# Mutating a minibinder against a bacterial purine-nucleoside phosphorylase

Target sequence: MEAILVSACLRGVPCRFDGRHKASSEIEEAVAGREVVSFCPEVAGGLATPRRPAELVGGDGHDVLDGTARVVEDTGRDVTAEFVDGARRALAAARHAGCTEALLMPRSPSCGRGVVYDGSFAGELVPGDGVTAALLERNGVAVRPAPGV

Starting binder: MDPERFLFEVENLIENEIVALSQAPSTPETRAQKALLYQIYQAASRLVAKDEDAALRSPSFLAALAEVRQLIESGKVSSDDLRAALREIEAQ

Predicted complex (target, then binder):
Amino acid sequence: MEAILVSACLRGVPCRFDGRHKASSEIEEAVAGREVVSFCPEVAGGLATPRRPAELVGGDGHDVLDGTARVVEDTGRDVTAEFVDGARRALAAARHAGCTEALLMPRSPSCGRGVVYDGSFAGELVPGDGVTAALLERNGVAVRPAPGV
Amino acid sequence: MDPERFLFEVENLIENEIVALSQAPSTPETRAQKALLYQIYQAASRLVAKDEDAALRSPSFLAALAEVRQLIESGKVSSDDLRAALREIEAQ
């Protein structure tokens, strides 16, 4: 059975920026019968738990990978390098386990798929992918946003 | 009610409301509502990140969250209502 990469916070690891998780029965049903590889790109990239919220600035995760956008905390701290390193580690984990699919936390600057916050820290959503989602998609790992969160 | 589950439900309601407002026409009122909902979410998350057990045992924090839930579920919430709710959370 093919393994699926899942954001660790959706599997009960309390690694979100606020130190909590988003595990639910809906997530358990979405991955039922599959081997799960749980991964938190932000922690793997060296970020603390808890930590300040961050948003993509100047573009989305594709633009970050291309070097034309950044990931910035609400304090102004640039955390781009940590997000890129975490994305690379997520891809390595997916490749090691043979994952071709990932179920990731929606709207996240790392894991968001299709919709992300726009860098204003004002609740504004725009089309785009997080850094990890973008890297995985570029490398043949199909990313779906987790339901119910 | 279990305070941890309650917080999870309120956070989901806030995020879902931001998504719904983003799918509607953008007006000064809807932009204000989104910004205030986002600020409420971040302020609550900061309190939990500081000391989760203290936050979840605080009757005033839980009451502020209940007010946010009620405002969203009413379907008639204004930016003035959300600003008042934000002030209650920030006072924690």
């Amino acid at each position: 059975m093919e393994a699926i990469l899942v954001s660790a916070c959706l599997r009960g690891v309390p690694c979100r920026f606020d130190g909590r998780h988003k595990a639910s029965s809906e997530i358990e049903e979405a991955v039922a019968g599959r081997e799960v590889v749980s991964f938190c790109p932000e922690v793997a990239g060296g970020l603390a738990t808890p930590r300040r919220p961050a948003e993509l600035v100047g573009g989305d995760g594709h633009d970050v990978l291309d070097g034309t956008a950044r990931v910035v905390e609400d304090t102004g701290r640039d955390v781009t390098a940590e997000f890129v390193d975490g994305a690379r580690r997520a891809l390595a984990a997916a490749r090691h386990a043979g994952c071709t699919e990932a179920l990731l936390m929606p709207r996240s600057p790392s894991c968001g798929r299709g919709v992300v916050y726009d860098g204003s820290f004002a609740g504004e959503l725009v089309p785009g992918d997080g850094v990890t989602a973008a890297l995985l998609e570029r490398n043949g790992v199909a990313v779906r946003p987790a339901p119910g969160v | 009610m279990d305070p941890e589950r309650f917080l999870f439900e309120v956070e989901n309601l806030i995020e879902n409301e931001i998504v719904a407002l983003s799918q509607a026409p953008s007006t000064p009122e809807t932009r204000a509502q989104k910004a205030l909902l986002y600020q409420i979410y971040q302020a609550a998350s900061r309190l939990v990140a500081k000391d989760e057990d203290a936050a979840l045992r605080s009757p005033s924090f839980l009451a502020a969250l209940a007010e946010v839930r009620q405002l969203i579920e009413s379907g008639k919430v204004s930016s003035d209502d959300l600003r008042a709710a934000l002030r209650e959370i920030e006072a924690q």

All structures and outcomes here are computed predictions, and none has been confirmed by experiment.

## E4I, Y38K and E90R

Q: How does the starting binder fare with E4I, Y38K and E90R?

A: It ranks far lower, with no reliable pose. Binder Tyr38, in helix 2, had hydrogen-bonded to target Glu55 and packed against Tyr117, Phe121, Ala122 and Gly123. Binder Glu4 only grazed the target and Glu90 made no lasting contact, so Y38K is the likeliest cause.

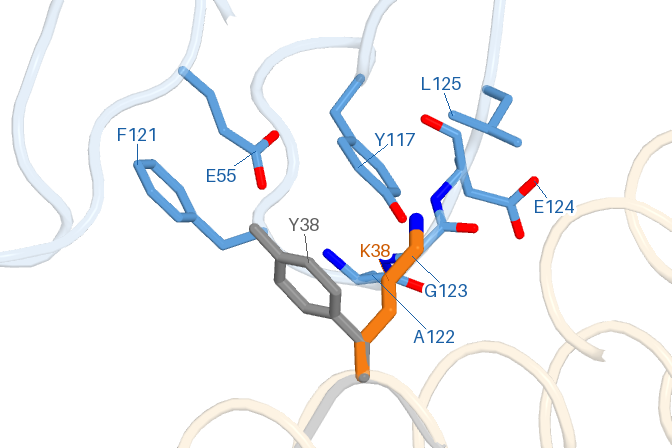
Y38K overlaid on the earlier pose near target Glu55, Tyr117 and Phe121, with the old side chain gray, the new one orange and target residues blue. These views use one predicted model apiece and draw its polar contacts as dashes; the text goes by what most predictions agree on, which may be fewer bonds.

## Y38K

Q: What does Y38K do alone?

A: This mutant also scores far below the starting binder and finds no dependable pose. Lysine could pair with target Glu55, but in this sequence that apparently cannot make up for the ring's packing.

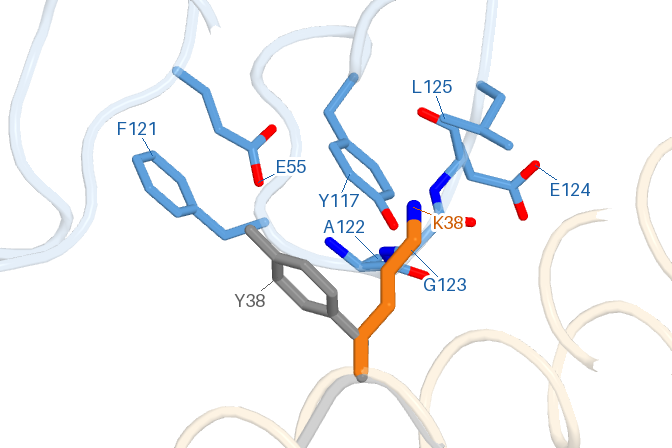
Y38K overlaid on the earlier pose beside target Glu55, Tyr117 and Phe121.

## F8N, S45G and L65A

Q: What follows from combining F8N, S45G and L65A?

A: The mutant ranks higher and becomes the current lead. In helix 1, Phe8 had rested on target Lys22, whereas Asn8 hydrogen-bonds to target Arg20, plausibly suiting this polar loop. Gly45 gives up serine's packing on target Phe17 and Asp18, and position 65 stays off the interface. No single mutation can take the credit.

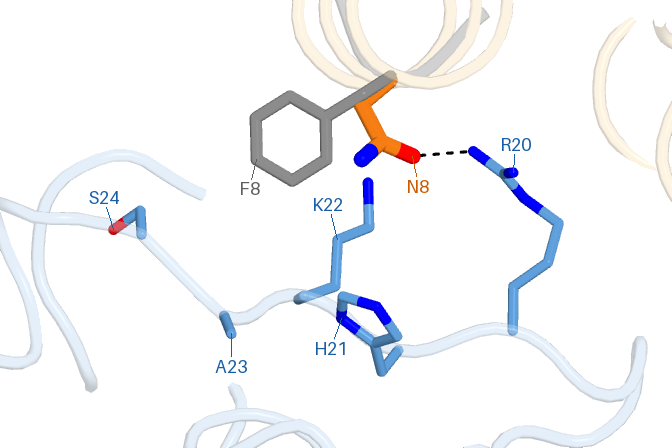
F8N beside target Arg20, His21 and Lys22.

## Y38F

Q: What happens when Y38F removes the tyrosine's hydroxyl?

A: The design ranks lower than the current lead. Phe38 still packs on target Tyr117, Phe121, Ala122 and Gly123 but cannot hydrogen-bond to Glu55, suggesting that this acid needs a polar partner.

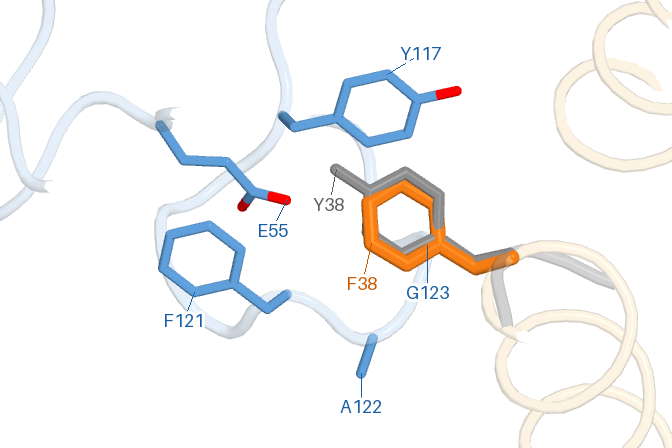
Y38F with target Glu55, Tyr117 and Phe121.

## E15L

Q: How does E15L, in helix 1, compare?

A: It scores far below the current lead. Binder Glu15 packed against target Arg107 and formed a salt bridge with it, while uncharged leucine only brushes Arg107 and Tyr117. The lost charge pairing probably explains the drop.

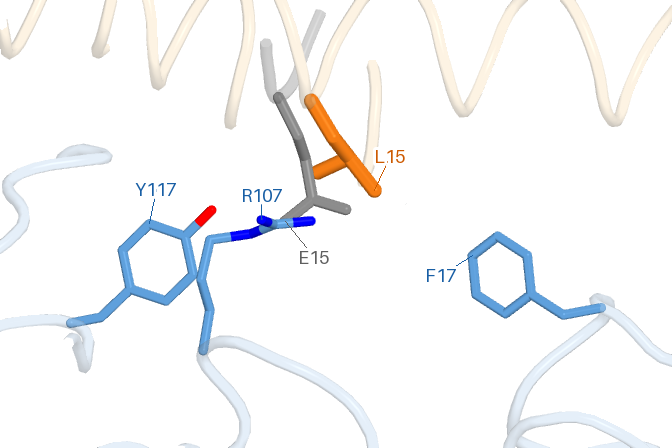
E15L near target Arg107 and Tyr117.

## E11I, A35Y and E52W

Q: Where do E11I, A35Y and E52W place the design?

A: It ranks about level, and the current lead stays. Ile11 packs on target Arg20, losing salt bridges to Arg20 and Lys22 but also a like-charge approach to Asp18. Trp52 loses a bridge to target Arg20, while Tyr35 keeps alanine's contacts with target Ala122. New bridges from binder Glu15 to target Arg16 and Lys22 may offset the losses.

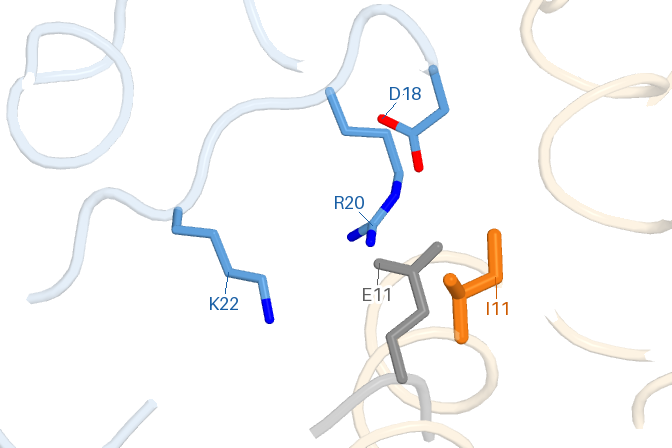
E11I among target Asp18, Arg20 and Lys22.

## N8Y

Q: What is the effect of N8Y?

A: The mutant scores below the current lead. Tyr8 lies against target Lys22, as phenylalanine did, and asparagine's hydrogen bond to Arg20 disappears. Binder Glu15 also replaces Glu11 as the partner of target Lys22. A small polar residue seems to suit position 8 better than a ring.

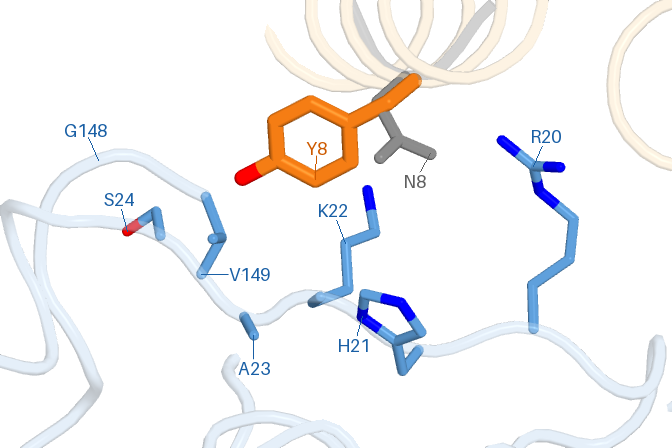
N8Y next to target Arg20, His21 and Lys22.

## E11R, E15V and Y38L

Q: How do E11R, E15V and Y38L fare together?

A: They rank far lower, without a trustworthy pose. Arg11 puts positive charge where glutamate paired with target Arg20 and Lys22. Val15 cannot bridge to target Arg107, nor Leu38 hydrogen-bond to target Glu55. Any of these could contribute.

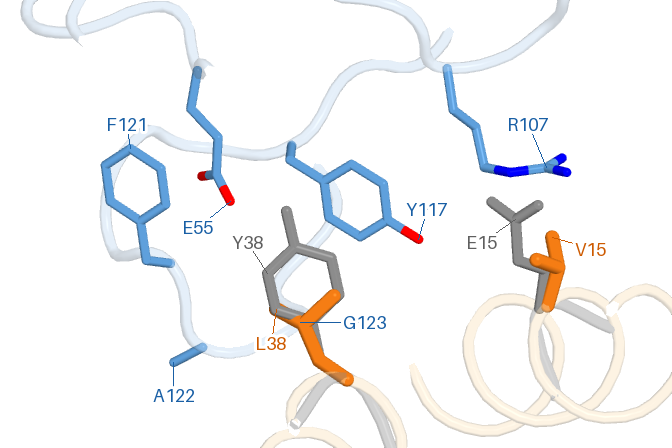
Y38L and E15V overlaid on the earlier pose near target Glu55, Arg107 and Tyr117.

## I18K

Q: What comes of I18K, in helix 1?

A: The mutant falls far below the current lead, with no settled pose. Binder Ile18 had packed against target Leu125, and a charged side chain likely fits poorly against that hydrophobic surface.

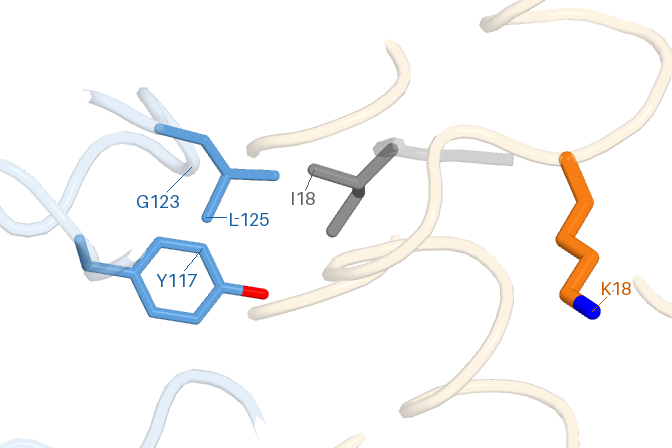
I18K overlaid on the earlier pose by target Tyr117, Gly123 and Leu125.

## E11K, E15L and R31A

Q: How does the mutant carrying E11K, E15L and R31A rank?

A: It ranks far lower and cannot be placed with confidence. E15L was already costly alone, and Lys11 may be repelled by target Arg20 and Lys22. Binder Arg31 had only skimmed target Glu124, so its loss probably matters less.

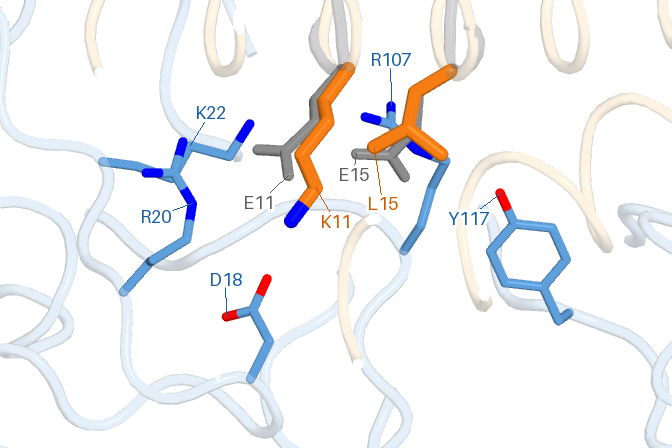
E15L and E11K overlaid on the earlier pose near target Arg20, Lys22 and Arg107.

## Q42L

Q: What does Q42L do in helix 2?

A: It scores far above the current lead and takes its place. Gln42 packed on target Pro53, whereas Leu42 packs on both Pro53 and Phe17. A hydrocarbon side chain probably matches this nonpolar patch better than an amide does.

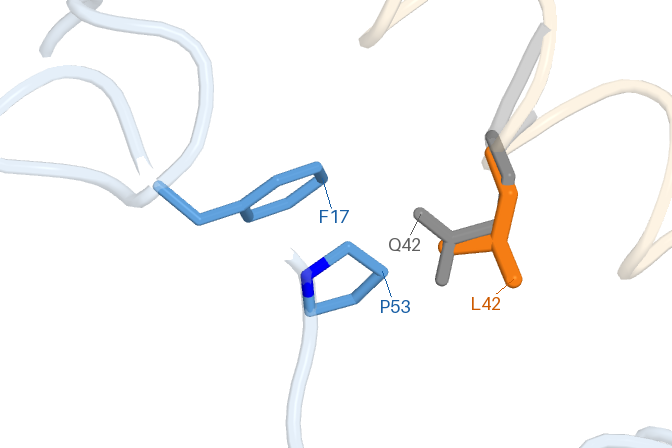
Q42L with target Phe17 and Pro53.

## V19K, K34N and Y41L

Q: What results from V19K, K34N and Y41L?

A: The mutant ranks far lower, and its pose is uncertain. Binder Val19 had packed on target Leu125, and Lys34 had formed a salt bridge with target Glu124. Binder Tyr41 had hydrogen-bonded to target Arg16 while resting on Phe17. Each replacement changes the chemistry of a contact, so the blame cannot be assigned.

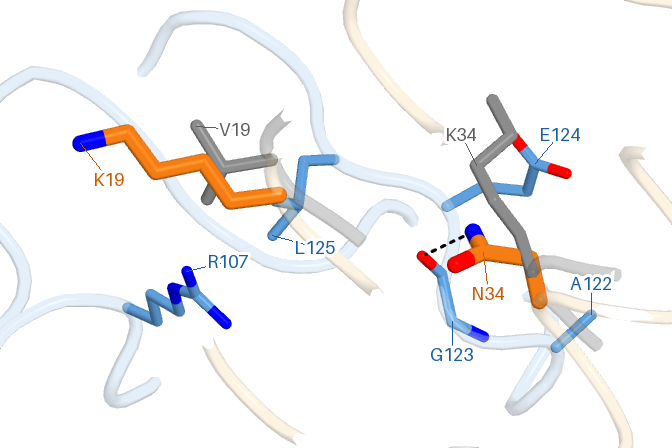
K34N and V19K near target Arg107, Glu124 and Leu125.

## Y38Q

Q: How does Y38Q compare with the current lead?

A: It scores far below. Gln38 keeps the hydrogen bond to target Glu55 and the packing on Ala122 and Gly123, but loses Tyr117 and Phe121. Helix 1 also loses polar contacts with target His21, Lys22 and Gly148. A neutral hydrogen bond apparently does not compensate for the missing ring.

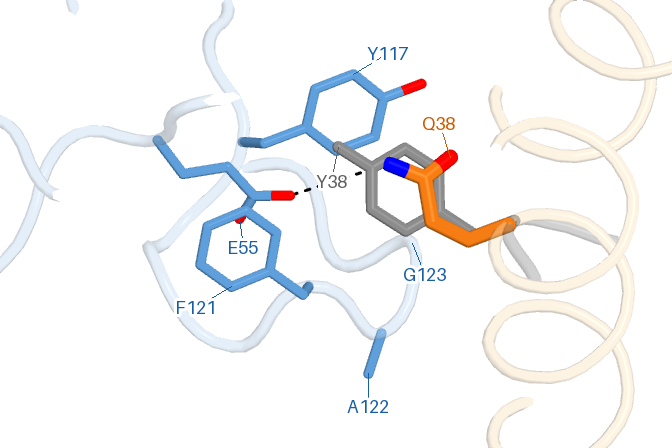
Y38Q beside target Glu55, Tyr117 and Phe121.

## N16R, I18F and Y38F

Q: Where do N16R, I18F and Y38F leave the design?

A: It ranks far lower, with no credible pose. Y38F, already unfavorable alone, removes the hydrogen bond to target Glu55. Phe18 may be too bulky against target Leu125, while binder Asn16 had hardly reached target Val149. Their separate effects are unresolved.

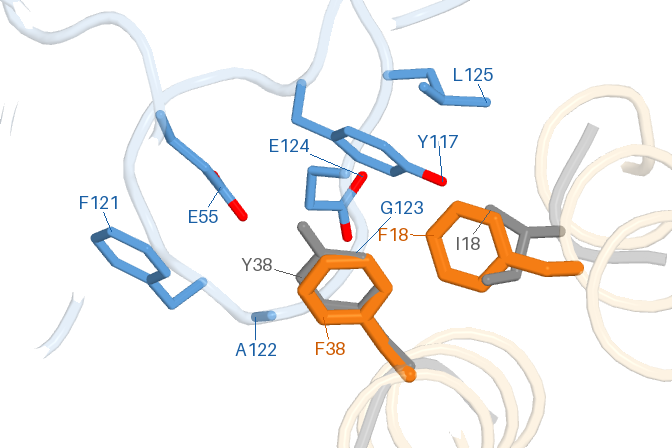
Y38F and I18F near target Glu55, Tyr117 and Leu125.

## A35F

Q: What does A35F change in helix 2?

A: The ranking is essentially unchanged, so the current lead stands. Like alanine, Phe35 packs on target Ala122 and shares a backbone hydrogen bond with it. That bond needs no particular side chain, which may explain why both phenylalanine and tyrosine are tolerated.

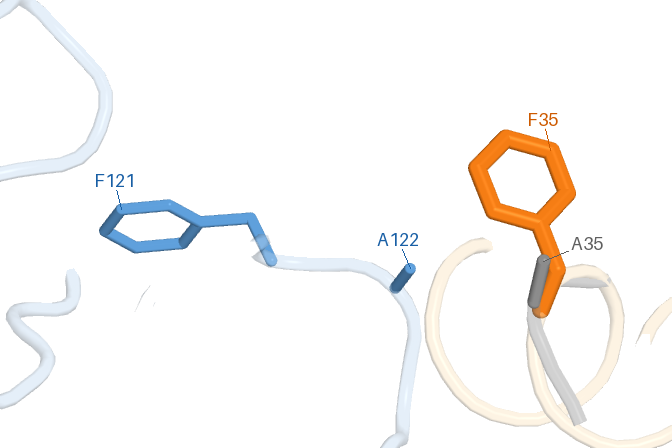
A35F beside target Phe121 and Ala122.

## E11D, Y38K and A43S

Q: How do E11D, Y38K and A43S fare together?

A: The mutant ranks higher and becomes the current lead. Lys38 forms a salt bridge with target Glu55 and packs on Ala122 and Gly123, losing Tyr117 and Phe121. Asp11 keeps the bridge to target Arg20 but not Lys22, and Ser43 makes no lasting contact. Binder Ile18 and Lys34 gain packing on target Gly123.

Y38K was very costly in the starting binder, so its effect depends on the surrounding sequence. Perhaps the mutations adopted since then steady the pose enough for its salt bridge to form, but none of these three is isolated here.

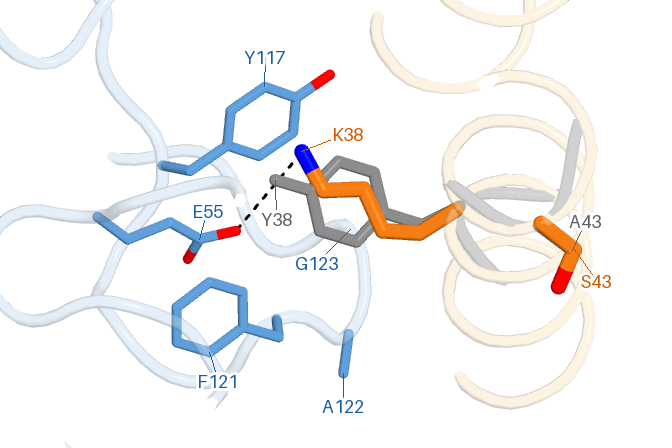
Y38K and A43S with target Glu55, Ala122 and Gly123.

## E4I

Q: What does E4I do alone?

A: It scores on a par with the current lead, which is retained. Binder Glu4, in helix 1, hydrogen-bonded to target His21, while Ile4 makes no persistent contact. That bond seems to contribute little.

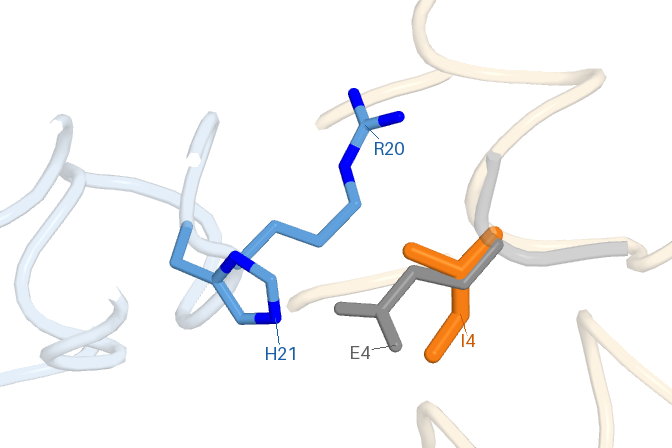
E4I near target Arg20 and His21.

## The resulting design

The best design carries F8N, E11D, Y38K, Q42L, A43S, S45G and L65A. It ranks far higher than the starting binder and has a confidently predicted interface.

Final binder: MDPERFLNEVDNLIENEIVALSQAPSTPETRAQKALLKQIYLSAGRLVAKDEDAALRSPSFLAAAAEVRQLIESGKVSSDDLRAALREIEAQ

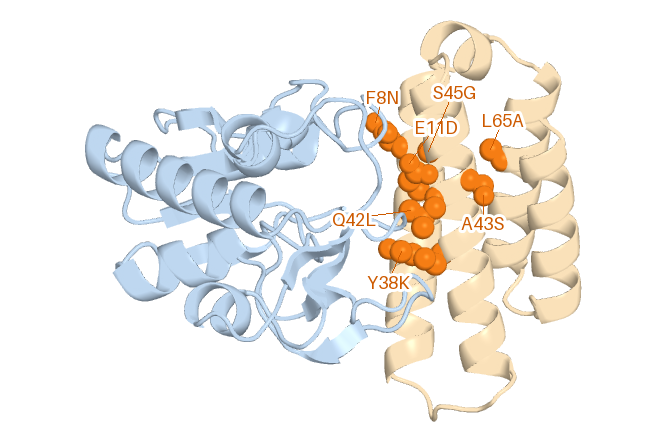
The whole final complex, with the target pale blue, the binder pale orange and side chains that differ from the start as orange spheres.

## What the predictions favor

On binder helix 1, the predictions favor a small polar residue at 8 for target Arg20, glutamate at 15 for target Arg107, and isoleucine at 18 against target Leu125, which binder Val19 also covers. Position 11 accepts either acid near target Arg20, and isoleucine was tolerated alongside other mutations.

On helix 2, the clearest gain comes from leucine at 42, against target Phe17 and Pro53. Position 38 appears to need a partner for target Glu55 that offers more than a neutral hydrogen bond: tyrosine adds ring packing, and lysine adds a salt bridge, though it was favorable only in the later sequence. Binder Lys34 and Tyr41 engage target Glu124 and Arg16, respectively, but were never tested singly. Positions 4 and 35 are permissive.

The predictions disfavor a ring at 8, leucine at 15, lysine at 18, and phenylalanine or glutamine at 38. Positive charge at 11 is also suspect, although it was only tried with other mutations.